# Nanobody variants against 3-phenylpropionate-dihydrodiol/cinnamic acid-dihydrodiol dehydrogenase

Target sequence: MSIAIVTGGASGIGRAIATSLVARGDTVVVTDINAAGAQAVADKLNTLGKGKATAAALDVTDADAVADLFTGVKAEHGRLDLVFNNAGISIGGAAEELTLAHWDRAIDINLKGVVHGVHAAYPIMLEQRSGHIVNTASLAGLVPMPLGIPYTATKHAVVGLSLGLRAEAAGRGVKVSVVCPSFVDTPLLTNVNPDLPATSMSGDAKDDIQKAAPRLYTAEKLAADIMRGVDRNKALIVAPAHGRAAWRGVRLNPGAATRVAGLAVSRIRSGK

Starting nanobody, numbered sequentially along the chain: EVQLVESGGGLVQAGGSLRLSCVASGIPIEELQLAWYRQPPGNERDWVATIHVDYIEYADSVKGRFTVSRDNAKNTLYLQMNSLEPEDTATYYCWDFFLNIWGQGTLVTVSS

Modelled complex:
Amino acid sequence: MSIAIVTGGASGIGRAIATSLVARGDTVVVTDINAAGAQAVADKLNTLGKGKATAAALDVTDADAVADLFTGVKAEHGRLDLVFNNAGISIGGAAEELTLAHWDRAIDINLKGVVHGVHAAYPIMLEQRSGHIVNTASLAGLVPMPLGIPYTATKHAVVGLSLGLRAEAAGRGVKVSVVCPSFVDTPLLTNVNPDLPATSMSGDAKDDIQKAAPRLYTAEKLAADIMRGVDRNKALIVAPAHGRAAWRGVRLNPGAATRVAGLAVSRIRSGK
Amino acid sequence: EVQLVESGGGLVQAGGSLRLSCVASGIPIEELQLAWYRQPPGNERDWVATIHVDYIEYADSVKGRFTVSRDNAKNTLYLQMNSLEPEDTATYYCWDFFLNIWGQGTLVTVSS
């Protein structure tokens, strides 16, 4: 039985992770900026008759709120075993359409949100000499994903910070993994930013993702892959197979990867 | 224009073998991330295998029976299918991940 916190737990991958944890007998704090959504997930999970779920409202951009929640969980349960820094948003658009407000939003949530979770969890886990920090990046953290470069940039940063921290944590009892999912059918893919200027990609993110993949990988299948990778203490958890292949190919030949990505952009712009 | 064209499908008895080809045009095949998919009659397309550069991964249902290979000089991806079962009956497609383009498919029928 583990004590876990999941950010972005009201929907998508976060909800599926929380479900997997409760199903195996863990105690999970489901957090989200959508307080009602987090509570609904916790209520549903408590009907499973296995582990336990509670809900907490949390804006990951608020560093003090993150610290207070994490230390409160440690104080209440005596330990913090797992942290899934999963909250994130997508930003789509060509570079010339994107404003600095688009960049700030992506950085504040996708990068700083993870930093706040790491900053709060790592000292607790070092004192315990135990724990596992799991950060959600994206395939866009491993490959050149155009038409959303603030997202791509922040997800690359999450991969880098996770692997760096893993190296520092070696031999200190704390585990760190980063998850790089591809083409998952979740509310993140349909999430628009209505308080930001519109782009040509603002309302079509799901349709464009579906056109790039033969079928969306379900959040439930992805959560199963994540939990296997976490149990095996993998540094990078890349899923599905297409993501693993893309990652390795880009590492071997980034020039070819960018040429093909450019062809994909050209096809989108011409309506092919 | 980048295109993928599959061939090599046909009727084969259970236990038999068949080799499918996917010819790429408009780009060197080694720059593509290709996958084989299959669509059984009345069902959705299922993933079979993925290849990119020297990385290859197979679906559990075909491991040990199917082999993916590539001939860069012929700009061709191959799927060697051995120990075929009636459940392998499907239209087989070649697909590129980055460009999200499909071939037209080639039908494989495995008779009992």

All structures and binding outcomes described here were computed, and none was measured.

## Val53Thr and Asp54Phe

This CDR2 variant underperformed the starting design in silico. Val53 had packed against the target's Leu252, which Thr53 only grazed. Phe54 took up that packing, and the binder's Phe97 gained contact with target Val143 and Met145. The new contacts did not account for the decline, and both edits were dropped.

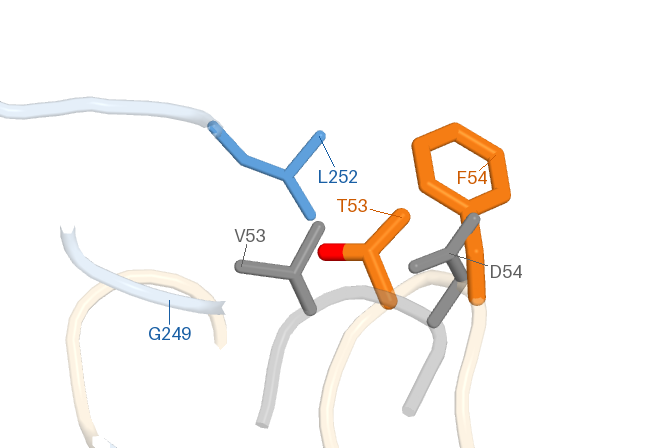
Val53Thr and Asp54Phe near Gly249 and Leu252, with old side chains in gray, new ones in orange and target residues in blue. These views use one predicted model apiece and draw its polar contacts as dashes; only those that persist from model to model count as bonds in the text.

## Tyr55Asn

With Tyr55Asn in CDR2, the variant performed about as well as the starting design in silico. Tyr55 had lain against target Arg244, Ala245 and Arg248, whereas Asn55 made no lasting contact. The binder's His52 left Gly249, packed against Arg244 and hydrogen-bonded to Arg248, which may have compensated. Tyr55 was retained.

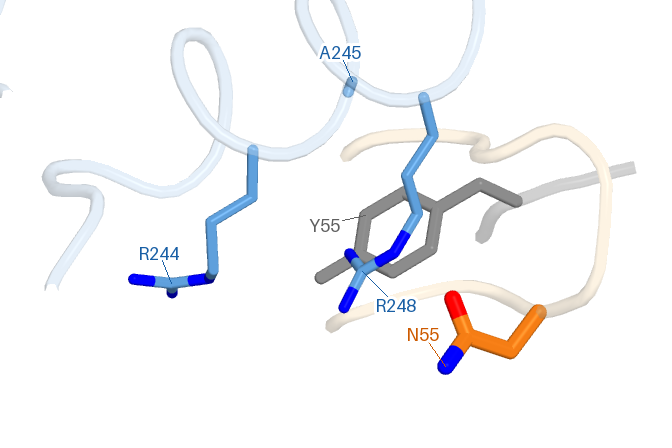
Tyr55Asn beside target Arg244, Ala245 and Arg248.

## Phe98Lys and Ile101Val

These CDR3 edits gave a variant that underperformed the starting design by a wide margin in silico. Phe98 had contacted target Ala246 and Val260, while Ile101 only brushed Arg267. The variant could not be placed reliably. Putting a charge on a nonpolar patch was a plausible cause, although the edits were not separated. Neither was kept.

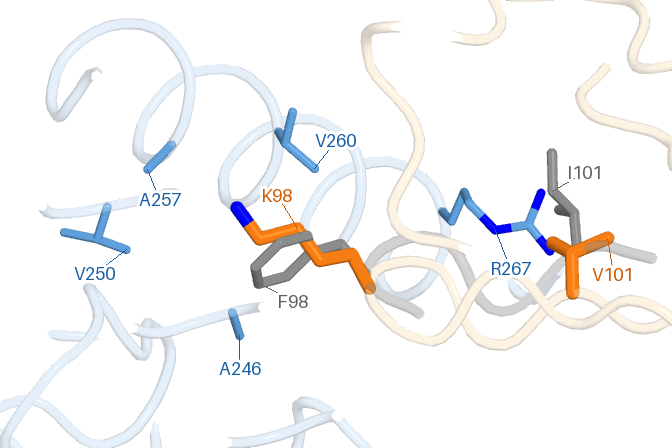
Phe98Lys and Ile101Val with target Ala246, Val260 and Arg267.

## Gln33Glu

In silico, the CDR1 edit Gln33Glu underperformed the starting design and was discarded. Gln33 had hydrogen-bonded to the backbone of target His242 and Ala246 and packed against Ala245 and Ala246. With glutamate, the binding mode was uncertain. The two side chains are similar in shape, so the likely problem was a charge held against a helix with little to offset its loss of water.

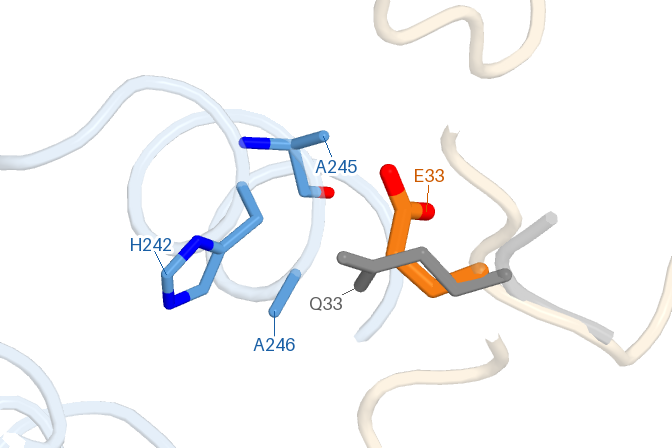
Gln33Glu beside target His242, Ala245 and Ala246.

## Gln33Arg and Tyr55Ile

This pair, in CDR1 and CDR2, greatly underperformed the starting design in silico and was not kept. No dependable pose emerged to replace the backbone hydrogen bonds of Gln33 or the packing of Tyr55. Since Tyr55 had already proved replaceable, the long, charged Arg33 was the likelier cause, though it was not tested alone.

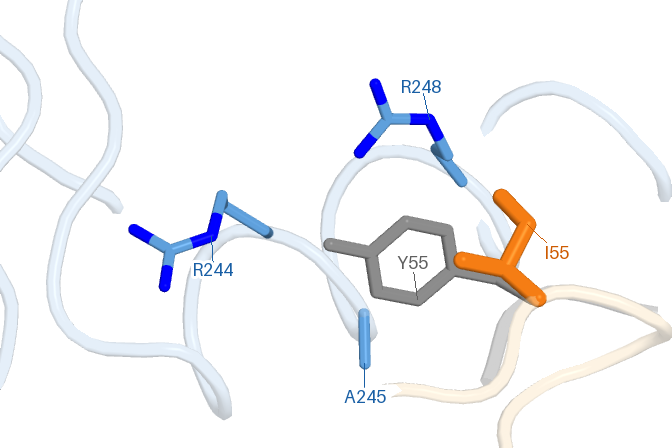
Tyr55Ile, laid onto the earlier design's pose, near target Arg244, Ala245 and Arg248.

## Ile27Leu and Thr50Gln

The variant carrying Ile27Leu in CDR1 and Thr50Gln in CDR2 underperformed the starting design in silico. Both original residues had touched the target only lightly. Leu27 now packed against target Leu263, and Gln50 against His242 and Ala245. These closer contacts left the outcome unexplained, and the starting design remained the current lead.

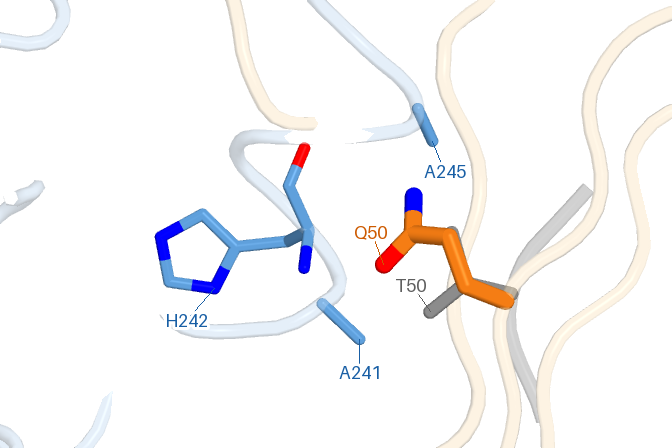
Thr50Gln beside target Ala241, His242 and Ala245.

## Leu99Glu

Leu99Glu, in CDR3, underperformed the starting design severely in silico. Leu99 had rested on target Val260, Leu263 and Ala264, a hydrophobic helix face, and the variant had no well-defined pose. A carboxylate probably gave up that nonpolar packing and was costly to bury. Leucine was retained.

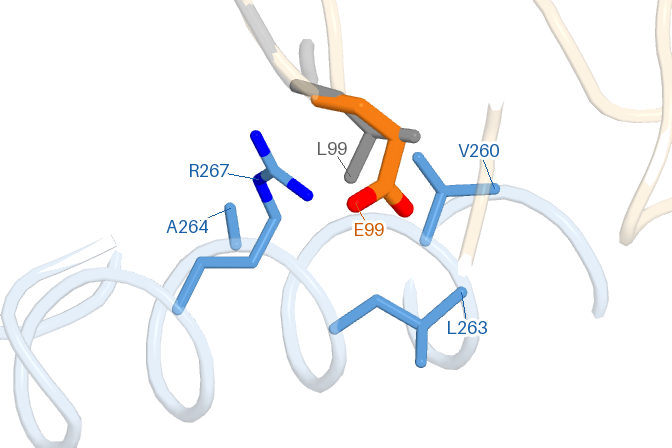
Leu99Glu, laid onto the earlier design's pose, near target Val260, Leu263, Ala264 and Arg267.

## Leu34Ile and His52Phe

Together, these edits outperformed the starting design in silico, and the variant became the current lead. In CDR2, Phe52 gave up the hydrogen bond from His52 to the target's Ala245 backbone, kept the packing against Ala245 and Gly249, and added Ala246. Such small residues leave a flat, nonpolar surface that plausibly suited a phenyl ring. Position 34, in CDR1, had no persistent target contact before or after, but an indirect contribution could not be excluded.

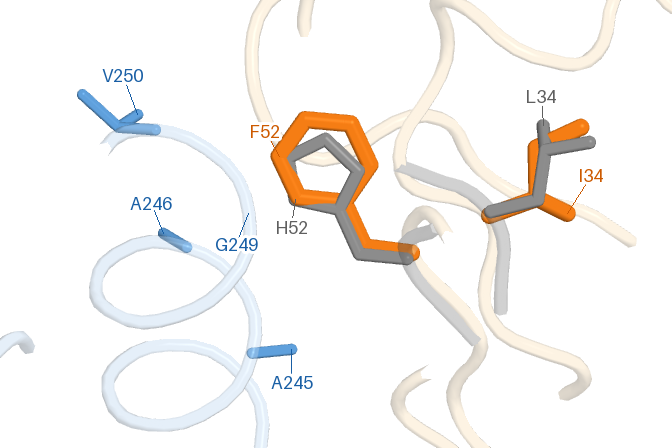
His52Phe and Leu34Ile with target Ala245, Ala246, Gly249 and Val250.

## Gln33Met and Phe98Tyr

This variant outperformed the current lead in silico, and both edits were carried forward. Met33 lost the glutamine's backbone hydrogen bonds but stayed against target Ala246, suggesting that an uncharged side chain could serve without them. Where Phe98 had touched Ala246 and Val260, Tyr98 packed against Pro144, Met145, Pro146, Val260 and Ala261 and hydrogen-bonded to the Pro144 backbone, linking a target loop and helix.

The pose also shifted. The binder's Val2 reached Arg267, Glu31 reached Leu263, and Glu44 formed a salt bridge with Lys221, while Phe52 left Ala245 and Ala246. The gain could not be assigned to either edit alone.

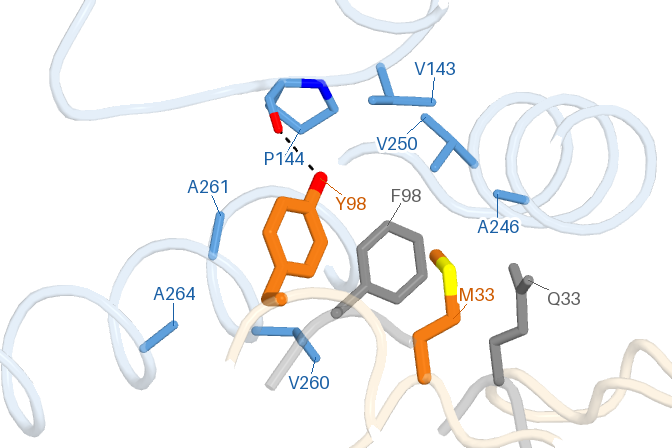
Phe98Tyr and Gln33Met with target Pro144, Ala246, Val260 and Ala261.

## Phe52Ser and Glu57Met

Relative to the current lead, this CDR2 pair underperformed in silico and was dropped. Phe52 had covered target Gly249, Ala256, Ala257 and Val260, whereas the small Ser52 made only glancing contacts. Met57 packed against Arg244 and Ala245 but could not keep the salt bridge from Glu57 to Arg248. Either loss may have mattered, and the binder's Tyr37 and Trp47 also lost packing.

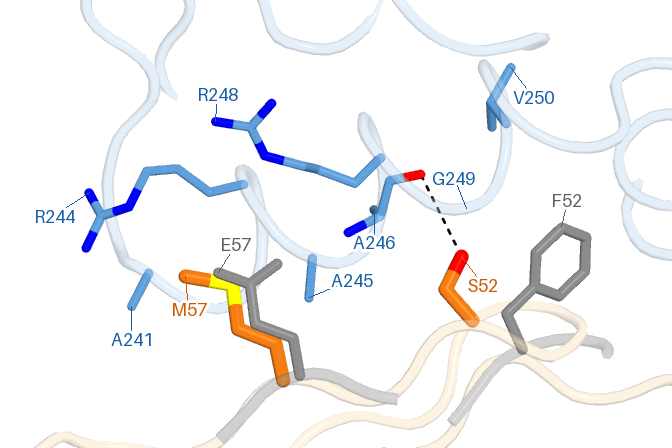
Phe52Ser and Glu57Met with target Arg244, Ala245, Arg248 and Gly249.

## Glu31Asp and Tyr98Val

The variant with Glu31Asp in CDR1 and Tyr98Val in CDR3 underperformed the current lead in silico. The shorter Asp31 only skimmed target Leu263, against which Glu31 had packed. Val98 contacted Val260 and Ala264 but lost the hydrogen bond and all packing with the Pro144–Pro146 loop, probably for lack of reach. Neither edit was kept.

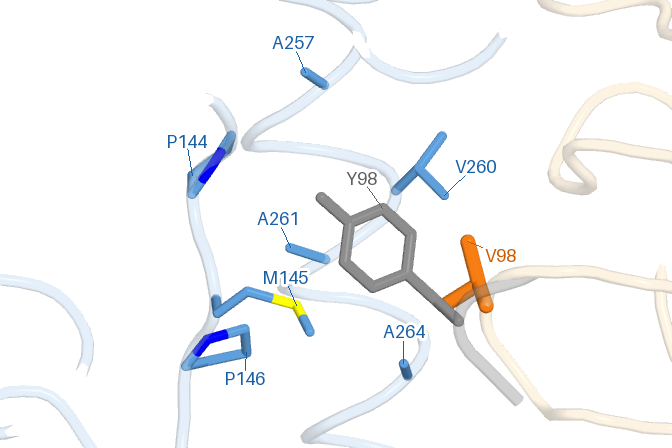
Tyr98Val with target Pro144, Met145, Pro146, Val260 and Ala264.

## Tyr55Ile and Tyr98Leu

In silico, this combination underperformed the current lead heavily and was discarded. Ile55 kept the tyrosine's contacts with target Ala245 and Leu252 but lost Arg248 and Gly249. Leu98 retained only Val260. The pose shifted, and framework residues Tyr37, Arg45 and Trp47 lost packing against target His242, Pro214 and Ala245, respectively. Losing the loop anchor at position 98 may have unsettled the wider interface, though Ile55 could have contributed.

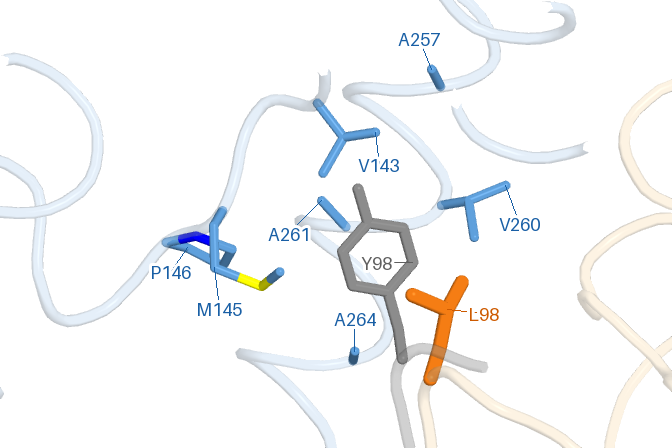
Tyr98Leu with target Met145, Pro146, Val260 and Ala261.

## Glu31Phe and Val53Leu

Placing phenylalanine at CDR1 position 31 and leucine at CDR2 position 53 gave a variant that underperformed the current lead in silico. Phe31 added target Val260 to the existing Leu263 contact, and Leu53 packed against Gly249 and Ala256, where Val53 had made little contact. However, the binder's Arg45 lost packing against Pro214, as did Glu57 against Arg248. The extra bulk may have disturbed the fit elsewhere, and both edits were dropped.

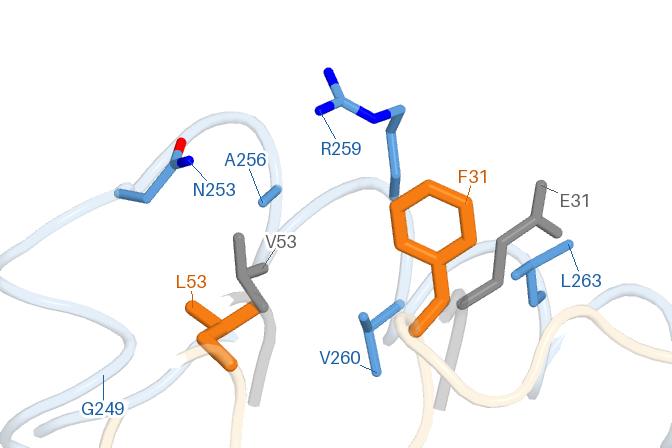
Glu31Phe and Val53Leu with target Gly249, Ala256, Val260 and Leu263.

## Leu32Phe

The single CDR1 edit Leu32Phe outperformed the current lead in silico and was carried forward. Leu32 had made no sustained target contact, whereas Phe32 packed against target Val260, Leu263 and Ala264. The binder's Phe52 also gained Asn253. The larger ring apparently reached a hydrophobic helix face that leucine had not engaged.

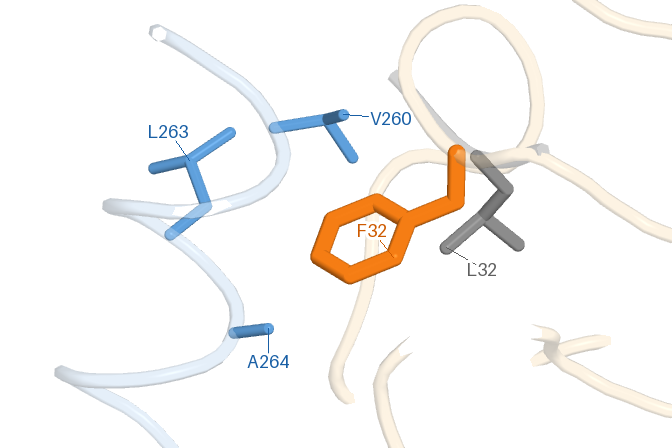
Leu32Phe beside target Val260, Leu263 and Ala264.

## Pro28Ser and Thr50Gly

This variant underperformed the current lead in silico and was not kept. Ser28, in CDR1, lost the proline's faint contact with target Arg267, and Gly50, in CDR2, lost the threonine's packing against Ala245. The binder's Phe52 traded Gly249 and Asn253 for Ala245 and Ala246, while Phe32 lost Val260. Both edits allow more backbone freedom, which may have loosened the positioning of these rings.

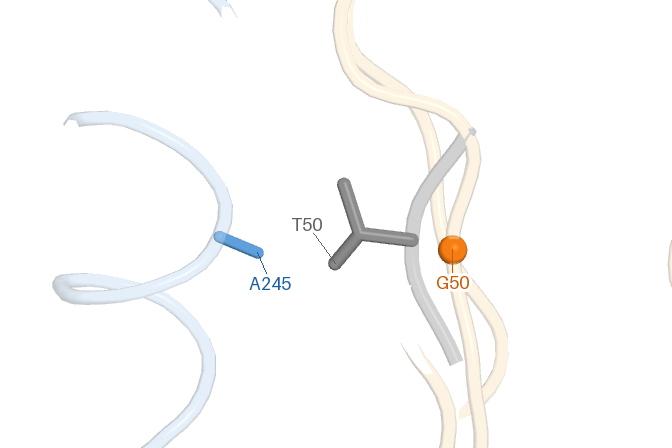
Thr50Gly beside target Ala245.

## Gly26Arg and Leu99Glu

With these CDR1 and CDR3 edits, the variant underperformed the current lead drastically in silico, and both were discarded. The Gly26 backbone had hydrogen-bonded to target Arg267, and Leu99 had packed against Ala264 and Ile268. The variant could not be positioned with confidence. Leu99Glu alone had behaved similarly and may have been sufficient, although Arg26 might also have repelled Arg267.

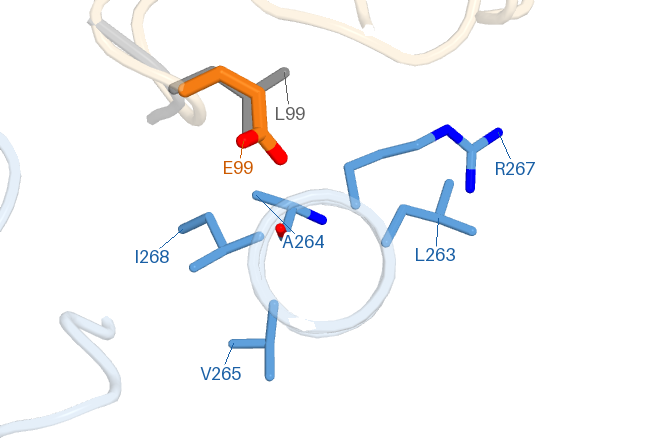
Leu99Glu, laid onto the earlier design's pose, near target Leu263, Ala264, Arg267 and Ile268.

## Val53Tyr and Tyr98Leu

This CDR2 and CDR3 pair underperformed the current lead by a large margin in silico and was dropped. Tyr53 contacted target Ala256 in place of Asn253. Leu98 again kept only Val260, losing the loop packing and the Pro144 hydrogen bond. The binder's Gly26 lost its bond to Arg267, and Phe32 left Val260 and Leu263, although Tyr55, Trp95 and Phe97 gained contacts. Both Leu98 variants thus declined sharply with different partner edits, which implicated that substitution without isolating it.

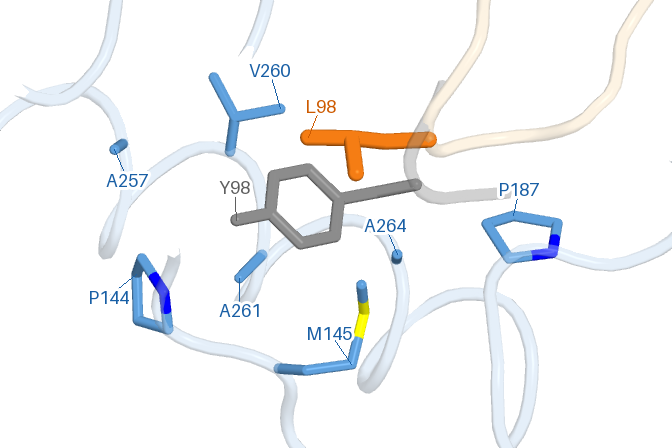
Tyr98Leu with target Pro144, Met145, Val260, Ala261 and Ala264.

## The final design

The best design combined Leu32Phe, Gln33Met, Leu34Ile, His52Phe and Phe98Tyr. It greatly outperformed the starting nanobody in silico, and its interface was predicted with confidence.

Final sequence: EVQLVESGGGLVQAGGSLRLSCVASGIPIEEFMIAWYRQPPGNERDWVATIFVDYIEYADSVKGRFTVSRDNAKNTLYLQMNSLEPEDTATYYCWDFYLNIWGQGTLVTVSS

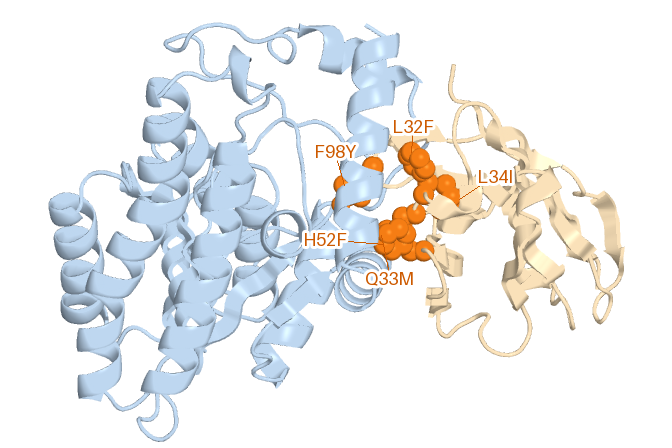
The final complex, with the target in pale blue, the binder in pale orange and side chains that differ from the start as orange spheres.

## What the predictions favored

The predictions favored hydrophobic coverage of the target's helical surface from Ala241 to Ile268. On the binder, this meant phenylalanine at 32 against Val260, Leu263 and Ala264, leucine at 99 against Ala264 and Ile268, phenylalanine at 52 over Gly249, Ala256 and Ala257, and an uncharged residue such as methionine at 33 against Ala246. Tyrosine was preferred at 98, where it spanned helix and loop and hydrogen-bonded to the Pro144 backbone.

The binder's Phe97, Trp95, Trp47 and Tyr37 supplied further aromatic packing, though none was varied. Its Glu31, Glu44 and Glu57 formed modelled salt bridges with target Arg259, Lys221 and Arg248, respectively, and the Gly26 backbone bonded to Arg267.

The predictions disfavored charges at binder positions 33 and 99 and, on the evidence of paired edits, lysine or aliphatic residues at 98 and very small residues at 50 and 52. Added contact was not enough in itself: enlarging position 32 helped, whereas variants with bulkier residues at 31, 50, 53 or 54 underperformed in silico.